Designing a Binder for Bacterial Nicotinamidase: A Walk Through One Site

The target is a bacterial nicotinamidase, an enzyme that converts nicotinamide to nicotinic acid. The binder is an 80-residue helical miniprotein. The structures here are computed, and so is every effect on binding, which comes from a modelled estimate of the interface and not from an experiment.

Target sequence: MTTLVIVDVQNDFCPGGSMAAPRGADVAAKLKDFLSANAGSYDHVVATQDWHIDPGSHWSDDPDFQDSWPVHCPAGEPGAQLHPLVPTAPIEARFKKGMYDAAYSGFEGRLDGEEDGALLGDWLRERGVTDIDVCGIATDFCVNATVGDALEQGFTVRVLSDLSAPIDEDGAKAKLEALAGRGATIVEDSATL

Starting binder sequence: QPHFTPAQVAIVERQLDKYLKEKGIDRDNVPNPTKLMYKFKFWFKKRLEAGTDPELKKLGLDNANIDLLIFQMFDKLYFQ

Modelled complex:
Amino acid sequence: MTTLVIVDVQNDFCPGGSMAAPRGADVAAKLKDFLSANAGSYDHVVATQDWHIDPGSHWSDDPDFQDSWPVHCPAGEPGAQLHPLVPTAPIEARFKKGMYDAAYSGFEGRLDGEEDGALLGDWLRERGVTDIDVCGIATDFCVNATVGDALEQGFTVRVLSDLSAPIDEDGAKAKLEALAGRGATIVEDSATL
Amino acid sequence: QPHFTPAQVAIVERQLDKYLKEKGIDRDNVPNPTKLMYKFKFWFKKRLEAGTDPELKKLGLDNANIDLLIFQMFDKLYFQ
């Protein structure tokens, strides 16, 4: 049972957004093509979204771009919406995270952002999911944290790095190497799936 | 790849020079160019919103293309 987890491909993380990763829109465009060809190969396709209300020092007027960031992904605002190129029809469920904290990992996400909504990990286990493919924004932050938690929770994980965009190119390379060392499979060409 | 005119590139390069001078940063001795790029972009967008620099009125780019131009400039200067 394989599920695709699309991490945080949101307007504020793409060019024109408040915390734009340079290649964020490229990821959204590649996902459109990838899902057109491959959505039928997955038992589930899900997305995570930053959904900040008051995440404390995660937001800053003088950000360091490591532990603090510009105001981004405010709950219910256009910046928190999925990028328009991401096809929504294949997405069965959305997990919203970070109302009151940084919440880098998609596994902190709750179904539809409801206070009593299922956590991503519980939602996956209830459906017998054992294998996940992970992609999205950013390779070195939310994708990395999501894959790390997935490995900790016992999932078999493939990271679709060609469908992921970094904040820091060199940092992302180091994170992927570390994830591979922990047993994740790094897929550099998702066309090979 | 978006294409930017030499005039657009020159405007953003002069803004980087202004930022580096304001912060006392040596262009040739930048320990973390990625952080510099994001800090410069944040500073640049505040100046755009303020509307006080007439040079920026000549830029003629939307926010998405400004982000891409800044990345292309930093890629050329520091990343490859």
């Amino acid at each position: 049972m394989t599920t695709l987890v699309i991490v945080d491909v949101q307007n504020d993380f793409c060019p024109g957004g408040s915390m734009a990763a340079p290649r964020g829109a490229d990821v959204a465009a590649k996902l459109k093509d990838f899902l057109s060809a491959n959505a039928g190969s997955y038992d589930h396709v899900v997305a995570t979204q930053d959904w900040h209300i008051d995440p404390g020092s995660h937001w800053s007027d003088d950000p360091d771009f490591q532990d603090s960031w510009p105001v981004h992904c405010p709950a219910g605002e256009p910046g928190a919406q999925l990028h328009p190129l991401v096809p929504t029809a294949p997405i069965e469920a959305r997990f919203k995270k970070g109302m009151y904290d940084a919440a880098y990992s998609g596994f902190e996400g709750r179904l539809d952002g409801e206070e009593d909504g299922a956590l991503l990990g519980d939602w996956l286990r209830e459906r017998g999911v054992t294998d996940i493919d992970v992609c999205g924004i950013a390779t070195d932050f939310c994708v990395n944290a999501t894959v790390g938690d997935a490995l900790e929770q016992g999932f078999t994980v493939r990271v679709l790095s060609d469908l992921s965009a970094p904040i820091d190119e060199d940092g992302a390379k180091a994170k992927l190497e570390a994830l591979a060392g922990r047993g994740a499979t790094i897929v550099e060409d998702s066309a090979t799936l | 790849q978006p294409h930017f005119t030499p005039a657009q590139v020159a405007i953003v390069e002069r803004q980087l020079d202004k930022y580096l001078k304001e912060k006392g940063i040596d262009r040739d001795n930048v320990p973390n160019p990625t952080k510099l790029m994001y800090k410069f972009k944040f500073w640049f967008k505040k100046r755009l919103e303020a509307g006080t620099d007439p040079e920026l009125k000549k830029l003629g780019l939307d926010n998405a293309n400004i982000d891409l131009l800044i990345f292309q400039m930093f890629d050329k200067l520091y990343f490859q």

The site is mostly loop. One part, from Pro15 to Pro22, is rich in proline, glycine and alanine, so it offers small, greasy surfaces and exposed backbone but few side chains to grip. Another part mixes Phe65 and nearby prolines with the acidic residues Asp61 and Asp64, and Ile167 and Asp168 lie at a further edge. A binder therefore has to cover greasy patches while giving the exposed backbone polar partners. In the starting design, helix 2 of the binder faces Phe65, Asp61 and Ile167, while helix 4 covers the stretch from Pro15 to Pro22.

Trial 1. The substitutions are Y38A and K46H, both on helix 2. In the starting design, Tyr38 lies against the target's Met19, Phe65 and Ile167, and its side chain hydrogen-bonds to the backbone of Ile167. The Lys46 side chain hydrogen-bonds to the backbone of Asp61. The Y38A/K46H mutation is predicted to compromise affinity for the target severely, so the starting design remains the running best. The model finds no reliable placement for this variant, which leaves no new contacts to read. A likely factor is that alanine is too small to replace the tyrosine ring and has no hydroxyl, though K46H may contribute.

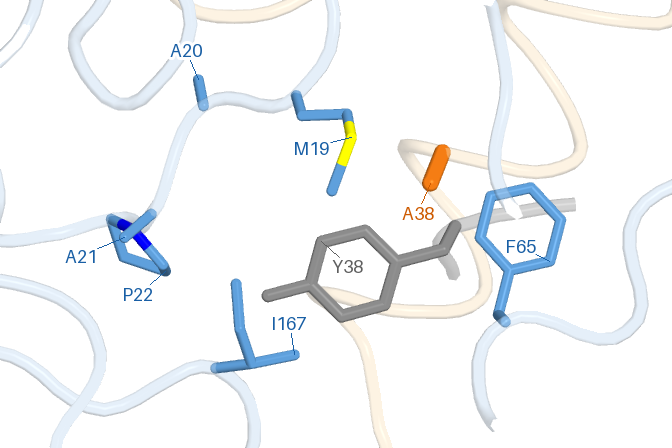
Y38A close-up, with the old side chain in gray, the new one in orange and target residues, including Met19, Phe65 and Ile167, in blue. Only one of the repeated predictions is pictured each time, with dashes for its possible hydrogen bonds; the text counts only contacts that most of the models share.

Trial 2. Three helix 4 substitutions come next: A64L, D67P and L68A. Ala64, Asp67 and Leu68 all touch the target's Pro15, and the Asp67 side chain also hydrogen-bonds to the backbone of Gly16. Record — substitution set A64L/D67P/L68A; predicted standing against the running best: underperforms it by a wide margin. The starting design stays in place. The binder shifts on the target: Leu64 makes no lasting contact, Pro67 rests on Gly16, and Ala68 only grazes Gly16. Proline's side chain cannot hydrogen-bond, so the link to Gly16 is lost, which probably hurts, but the three changes cannot be separated.

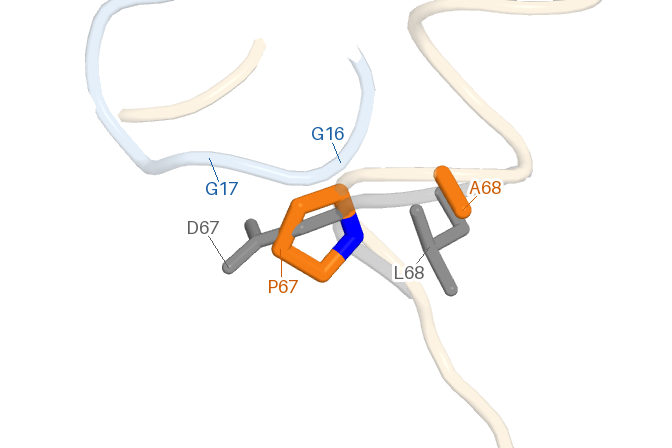
D67P and L68A close-up near the target's Gly16 and Gly17, with the old binder laid onto the new pose.

Trial 3. The substitutions are F42Y on helix 2 and A64V on helix 4. Phe42 sits among the target's Asp61, Pro63, Phe65 and Pro70, and Ala64 touches Pro15. The F42Y/A64V variant looks, in the model, like a better binder than the running best, and it becomes the new running best. Tyr42 keeps all of its predecessor's neighbors and adds a side-chain hydrogen bond to the backbone of Asp61. Val64 reaches Gly16 as well as Pro15, and the unchanged Phe71 now also meets Ala20 and Ala21. The added hydroxyl and the slightly larger greasy side chain both plausibly help, but the trial does not say which matters more.

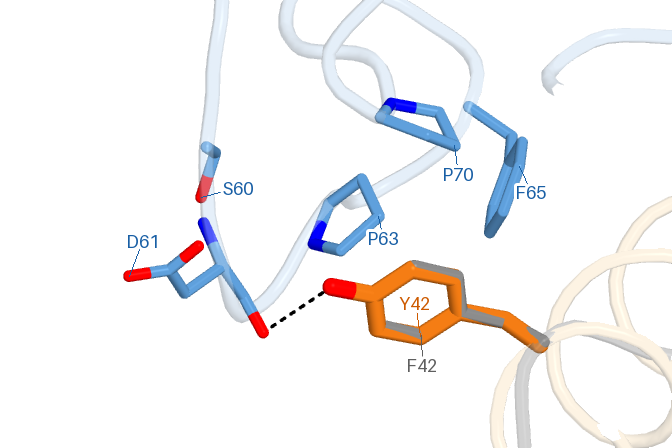
F42Y close-up among the target's Asp61, Pro63, Phe65 and Pro70.

Trial 4. This trial pairs K45L on helix 2 with L68A on helix 4. Lys45 makes only slight contact with the target's Gly17, while Leu68 rests on Pro15. The K45L/L68A mutation is predicted to compromise affinity for the target, and the running best is unchanged. Neither new residue holds a steady contact. Tyr38 trades its hydrogen bond at Ile167 for one to the backbone of Ala20, and Val64 loses Gly16. Alanine is probably too short to cover Pro15 as leucine does, though K45L may share the blame.

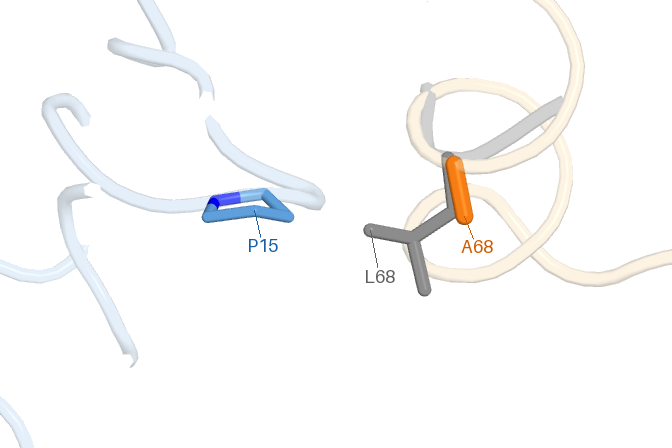
L68A close-up beside the target's Pro15.

Trial 5. K39R, K46R and F71L are made together. Lys39 lies along the target's Phe65, Lys46 has no steady contact in the running best, and Phe71 on helix 4 covers Ala20, Ala21 and Pro22. Record — substitution set K39R/K46R/F71L; predicted standing against the running best: underperforms it by a wide margin. The running best holds. No dependable pose emerges, so the contacts cannot explain the result. Losing the aromatic ring at position 71 is one possible cause, since both lysine changes preserve positive charge.

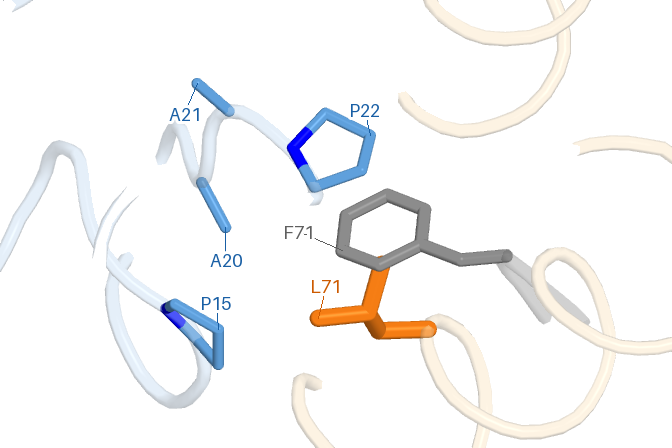
F71L close-up near the target's Ala20, Ala21 and Pro22.

Trial 6. The substitutions are Y38F, N63R and F71P. Tyr38 and Phe71 have the contacts already described, and Asn63 on helix 4 touches the target's Gly16. The Y38F/N63R/F71P variant looks, by prediction, like a much worse binder than the running best, which is kept. The pose moves. Phe38 touches the same three residues plus Ala20 and Trp69, but without its hydroxyl it cannot hydrogen-bond to Ile167. Arg63 finds no steady partner, and Pro71 reaches only Pro15 and Ala20. The lost hydrogen bond may matter, because greasy contact at position 38 is not what is missing.

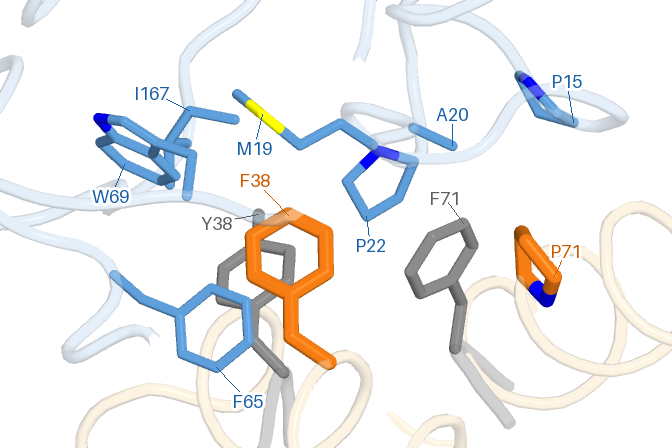
Y38F and F71P close-up, with the target's Met19, Ala20, Phe65, Trp69 and Ile167 among the residues drawn.

Trial 7. K39E, L68W and F71H alter residues that touch, in turn, the target's Phe65, its Pro15, and its Ala20, Ala21 and Pro22. The K39E/L68W/F71H mutation is predicted to compromise affinity for the target badly, and the running best stands. Glu39 still meets Phe65 and Trp68 still meets Pro15, but His71 keeps only Pro22. Histidine is smaller and more polar than phenylalanine, which may explain the lost alanine contacts. Whether that accounts for the whole drop is unclear.

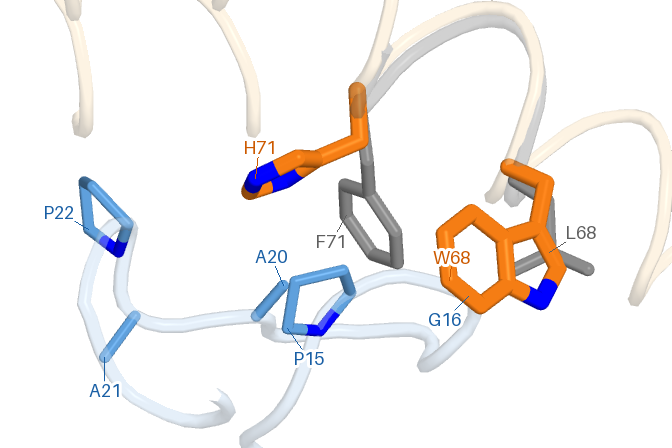
F71H and L68W close-up near the target's Pro15, Ala20, Ala21 and Pro22, with the old binder laid onto the new pose.

Trial 8. K39L and F71E revisit the same two positions, at Phe65 and at the patch formed by Ala20, Ala21 and Pro22. Record — substitution set K39L/F71E; predicted standing against the running best: underperforms it by a wide margin. Nothing is carried forward. Leu39 keeps Phe65. Glu71 leaves the alanine patch for Pro15 and hydrogen-bonds through its side chain to the backbone of Gly16, while Tyr38 loses its hydrogen bond to Ile167. A charged side chain is probably a poor match for a greasy patch, even when it gains a hydrogen bond nearby.

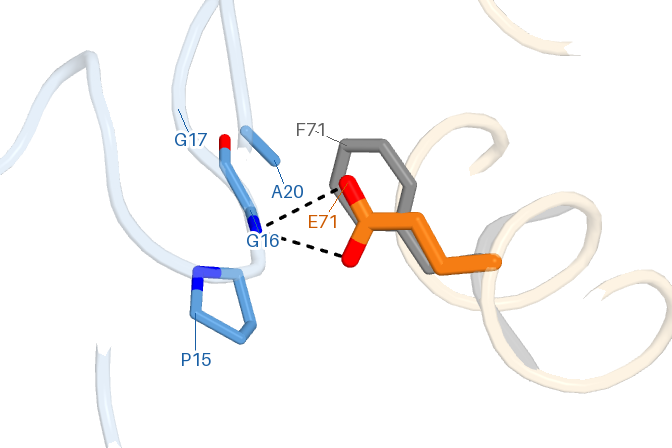
F71E close-up near the target's Pro15, Gly16, Gly17 and Ala20, with the old binder laid onto the new pose.

Trial 9. The substitutions are K35R and F71R. Lys35 on helix 2 brushes the target's Asp64, Phe65 and Gln66, and Phe71 still covers Ala20, Ala21 and Pro22. The K35R/F71R variant looks, in the model, like a far worse binder than the running best, which is retained. The predicted complex is too uncertain to show contacts. K35R keeps the positive charge, so the likelier problem is a charged arginine where a greasy ring sat.

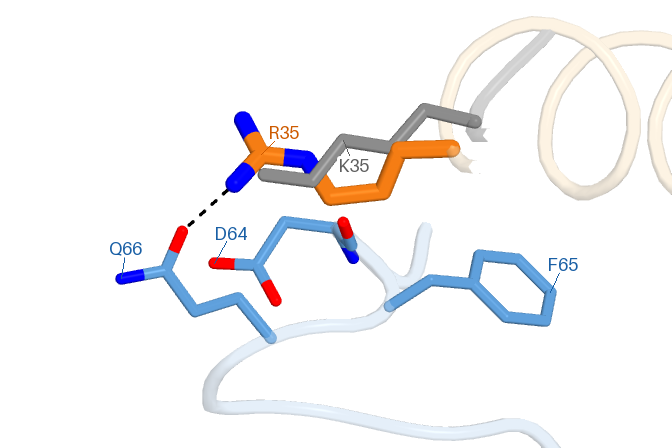
K35R close-up near the target's Asp64, Phe65 and Gln66.

Trial 10. N32H, Y38R and D67L are combined. Asn32 has no steady contact, Tyr38 holds the target's Met19, Phe65 and Ile167, and Asp67 touches Pro15 and hydrogen-bonds to the backbone of Gly16. The N32H/Y38R/D67L mutation is predicted to compromise affinity for the target severely, leaving the running best as it was. Again no trustworthy pose appears. Leucine's side chain cannot replace the hydrogen bond made by Asp67, and this may add to the loss of Tyr38.

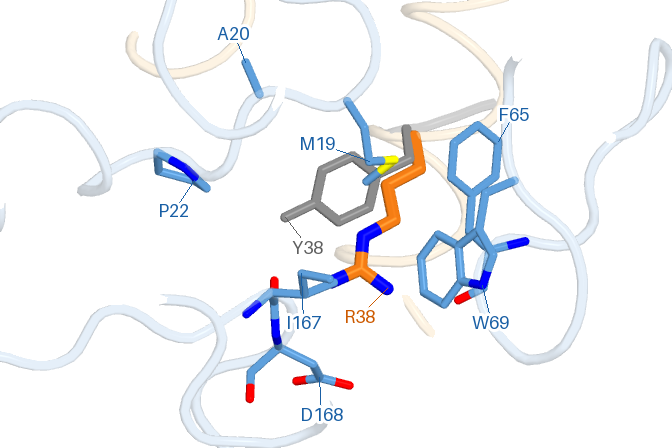
Y38R close-up near the target's Met19, Phe65, Ile167 and Asp168, with the variant laid onto the earlier design's pose.

Trial 11. T34L joins F71L. Thr34 on helix 2 touches the target's Asp168, and Phe71 covers its usual patch. Record — substitution set T34L/F71L; predicted standing against the running best: underperforms it by a wide margin. The running best does not change. With no confident placement, the cause stays open, but leucine at 71 is greasy and still lacks the ring, which suggests that greasiness alone may not be enough there.

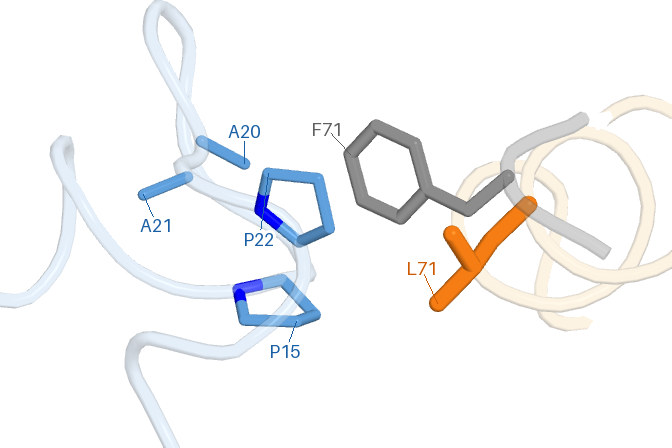
F71L close-up, made alongside T34L, near the target's Ala20, Ala21 and Pro22.

Trial 12. The helix 4 substitutions L68I and F71V affect the contact with the target's Pro15 and the one with Ala20, Ala21 and Pro22. The L68I/F71V variant looks, by prediction, like a much worse binder than the running best, which remains. The model cannot place it firmly. Isoleucine is about the size of leucine, whereas valine is much smaller than phenylalanine, so reduced coverage at 71 is the more likely reason.

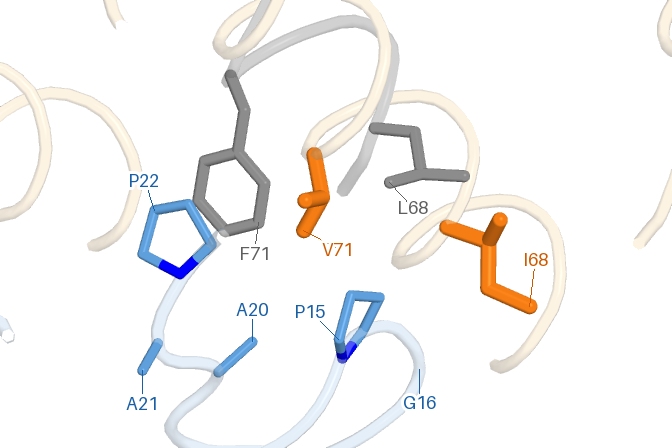
F71V and L68I close-up near the target's Pro15, Ala20, Ala21 and Pro22.

Trial 13. The substitutions are K41Q, Y42F and V64I. Lys41 skims the target's Ala20, Tyr42 hydrogen-bonds to the backbone of Asp61 amid its greasy neighbors, and Val64 covers Pro15 and Gly16. The K41Q/Y42F/V64I mutation is predicted to compromise affinity for the target, and the running best stays. Phe42 keeps its neighbors but loses the hydrogen bond. Ile64 holds no steady contact, Gln41 merely skims Gly17 and Ser18, and Tyr38 loses its hydrogen bond to Ile167. The missing hydroxyl at 42 likely contributes, alongside the contact lost at 64.

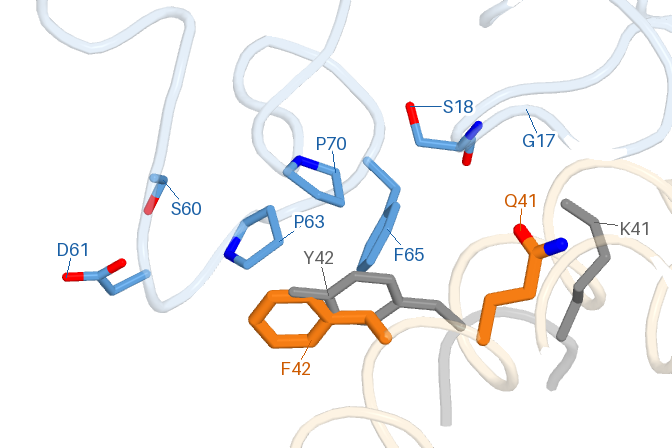
Y42F and K41Q close-up, with the target's Gly17, Ser18, Asp61, Pro63 and Phe65 among the residues drawn.

Trial 14. E49V, N63L and L68Y are made together. Glu49 has no steady contact, Asn63 touches the target's Gly16, and Leu68 rests on Pro15. Record — substitution set E49V/N63L/L68Y; predicted standing against the running best: outperforms it. This variant becomes the new running best. Tyr68 still covers Pro15, Leu63 only skims Gly16, and Val49 stays out of contact. The unchanged Lys45 gains a side-chain hydrogen bond to the backbone of Gly17. That bond may help, but the contacts do not show which substitution is responsible for the gain.

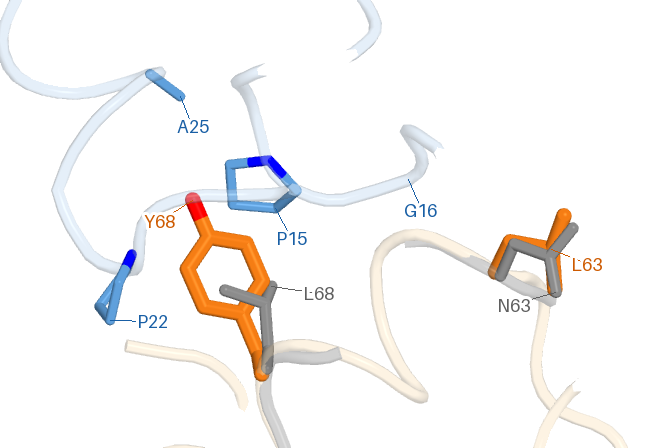
L68Y and N63L close-up near the target's Pro15, Gly16, Pro22 and Ala25.

Trial 15. Y38E and K39I change neighboring residues on helix 2: Tyr38, with its contacts to the target's Met19, Phe65 and Ile167, and Lys39, which lies along Phe65. The Y38E/K39I variant looks, in the model, like a far worse binder than the running best, which is kept. No firm pose results. Glutamate's negative charge probably sits badly in the greasy surroundings that suit tyrosine, though K39I is not ruled out.

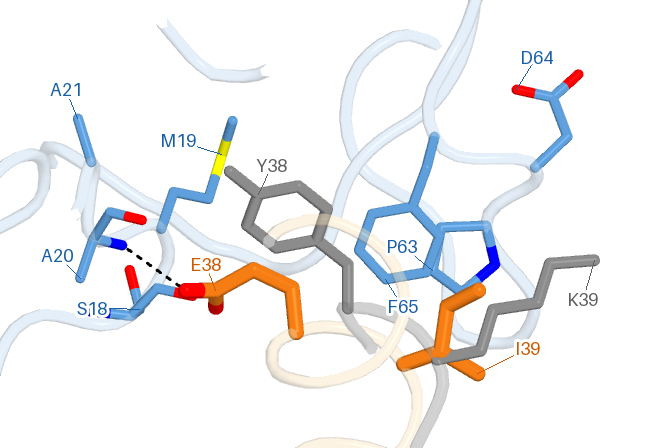
Y38E and K39I close-up, with the target's Met19, Ala20, Asp64 and Phe65 among the residues drawn.

Trial 16. The substitutions are Y38M and Y42N. Both tyrosines combine greasy contact with a side-chain hydrogen bond to target backbone, at Ile167 and Asp61 respectively. The Y38M/Y42N mutation is predicted to compromise affinity for the target severely, so the running best is unchanged. The pose shifts. Met38 keeps the old neighbors and adds Trp69, but the hydrogen bond to Ile167 is gone. Asn42 keeps the one to Asp61 but touches only Pro63 besides. Asparagine is smaller and more polar than tyrosine, which likely explains the thinner contact at 42.

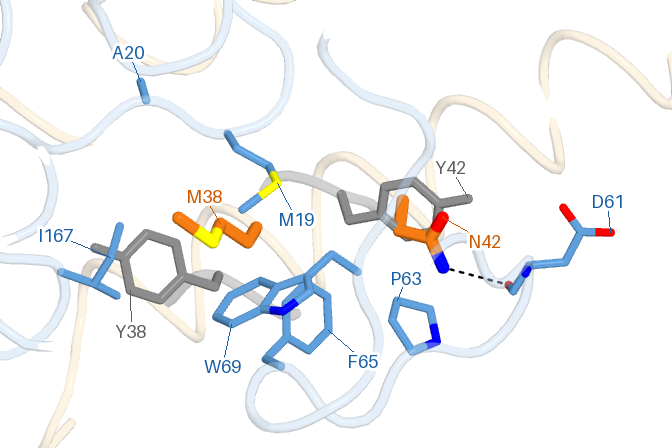
Y38M and Y42N close-up, with the target's Met19, Asp61, Pro63, Phe65, Trp69 and Ile167 among the residues drawn.

The overall best is the design from trial 14, which carries F42Y, A64V, E49V, N63L and L68Y. It is predicted to bind better than the starting design, and its modelled interface is confident.

Final binder sequence: QPHFTPAQVAIVERQLDKYLKEKGIDRDNVPNPTKLMYKFKYWFKKRLVAGTDPELKKLGLDLVNIDYLIFQMFDKLYFQ

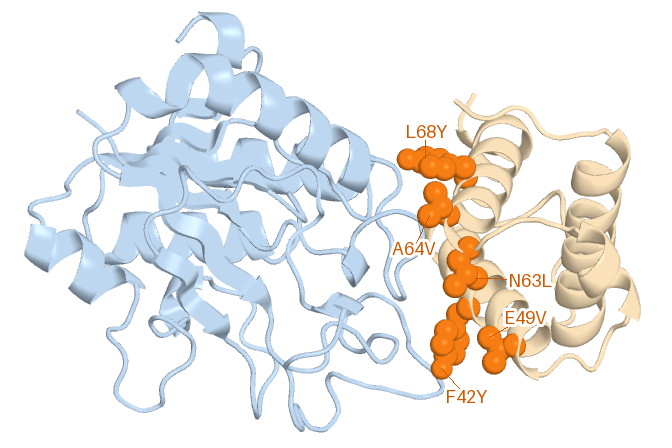
The whole final complex, with the target in pale blue, the binder in pale orange and the side chains that differ from the start as orange spheres.

What this target wants from a binder, as far as the predictions go, is aromatic and greasy coverage joined to side chains that hydrogen-bond to exposed backbone. Tyrosine does both at positions 38 and 42. At 38, alanine, phenylalanine, arginine, glutamate and methionine all appear in much weaker variants, always with other changes. At 42, tyrosine appears in the improved designs, while phenylalanine and asparagine appear in weaker ones.

On helix 4, the predictions favor phenylalanine at 71, over the target's Ala20, Ala21 and Pro22. Leucine, valine, proline, histidine, glutamate and arginine all accompany large losses there, though never alone. Position 67 favors aspartate, which hydrogen-bonds to Gly16. Position 64 favors a modest greasy residue such as valine, since leucine and isoleucine lose steady contact. Position 68 needs enough bulk to cover Pro15: tyrosine is in the best design and alanine loses the contact, but tryptophan keeps it in a much weaker variant, so bulk alone is no guarantee.

The rest is less certain. Lys39 beside Phe65 and Thr34 beside Asp168 are best left alone, as every change tried there comes with a large predicted loss, and Lys45 is worth keeping for its hydrogen bond to Gly17. Above all, the predictions advise against charged side chains at 38 and 71, and against giving up the tyrosine hydroxyls.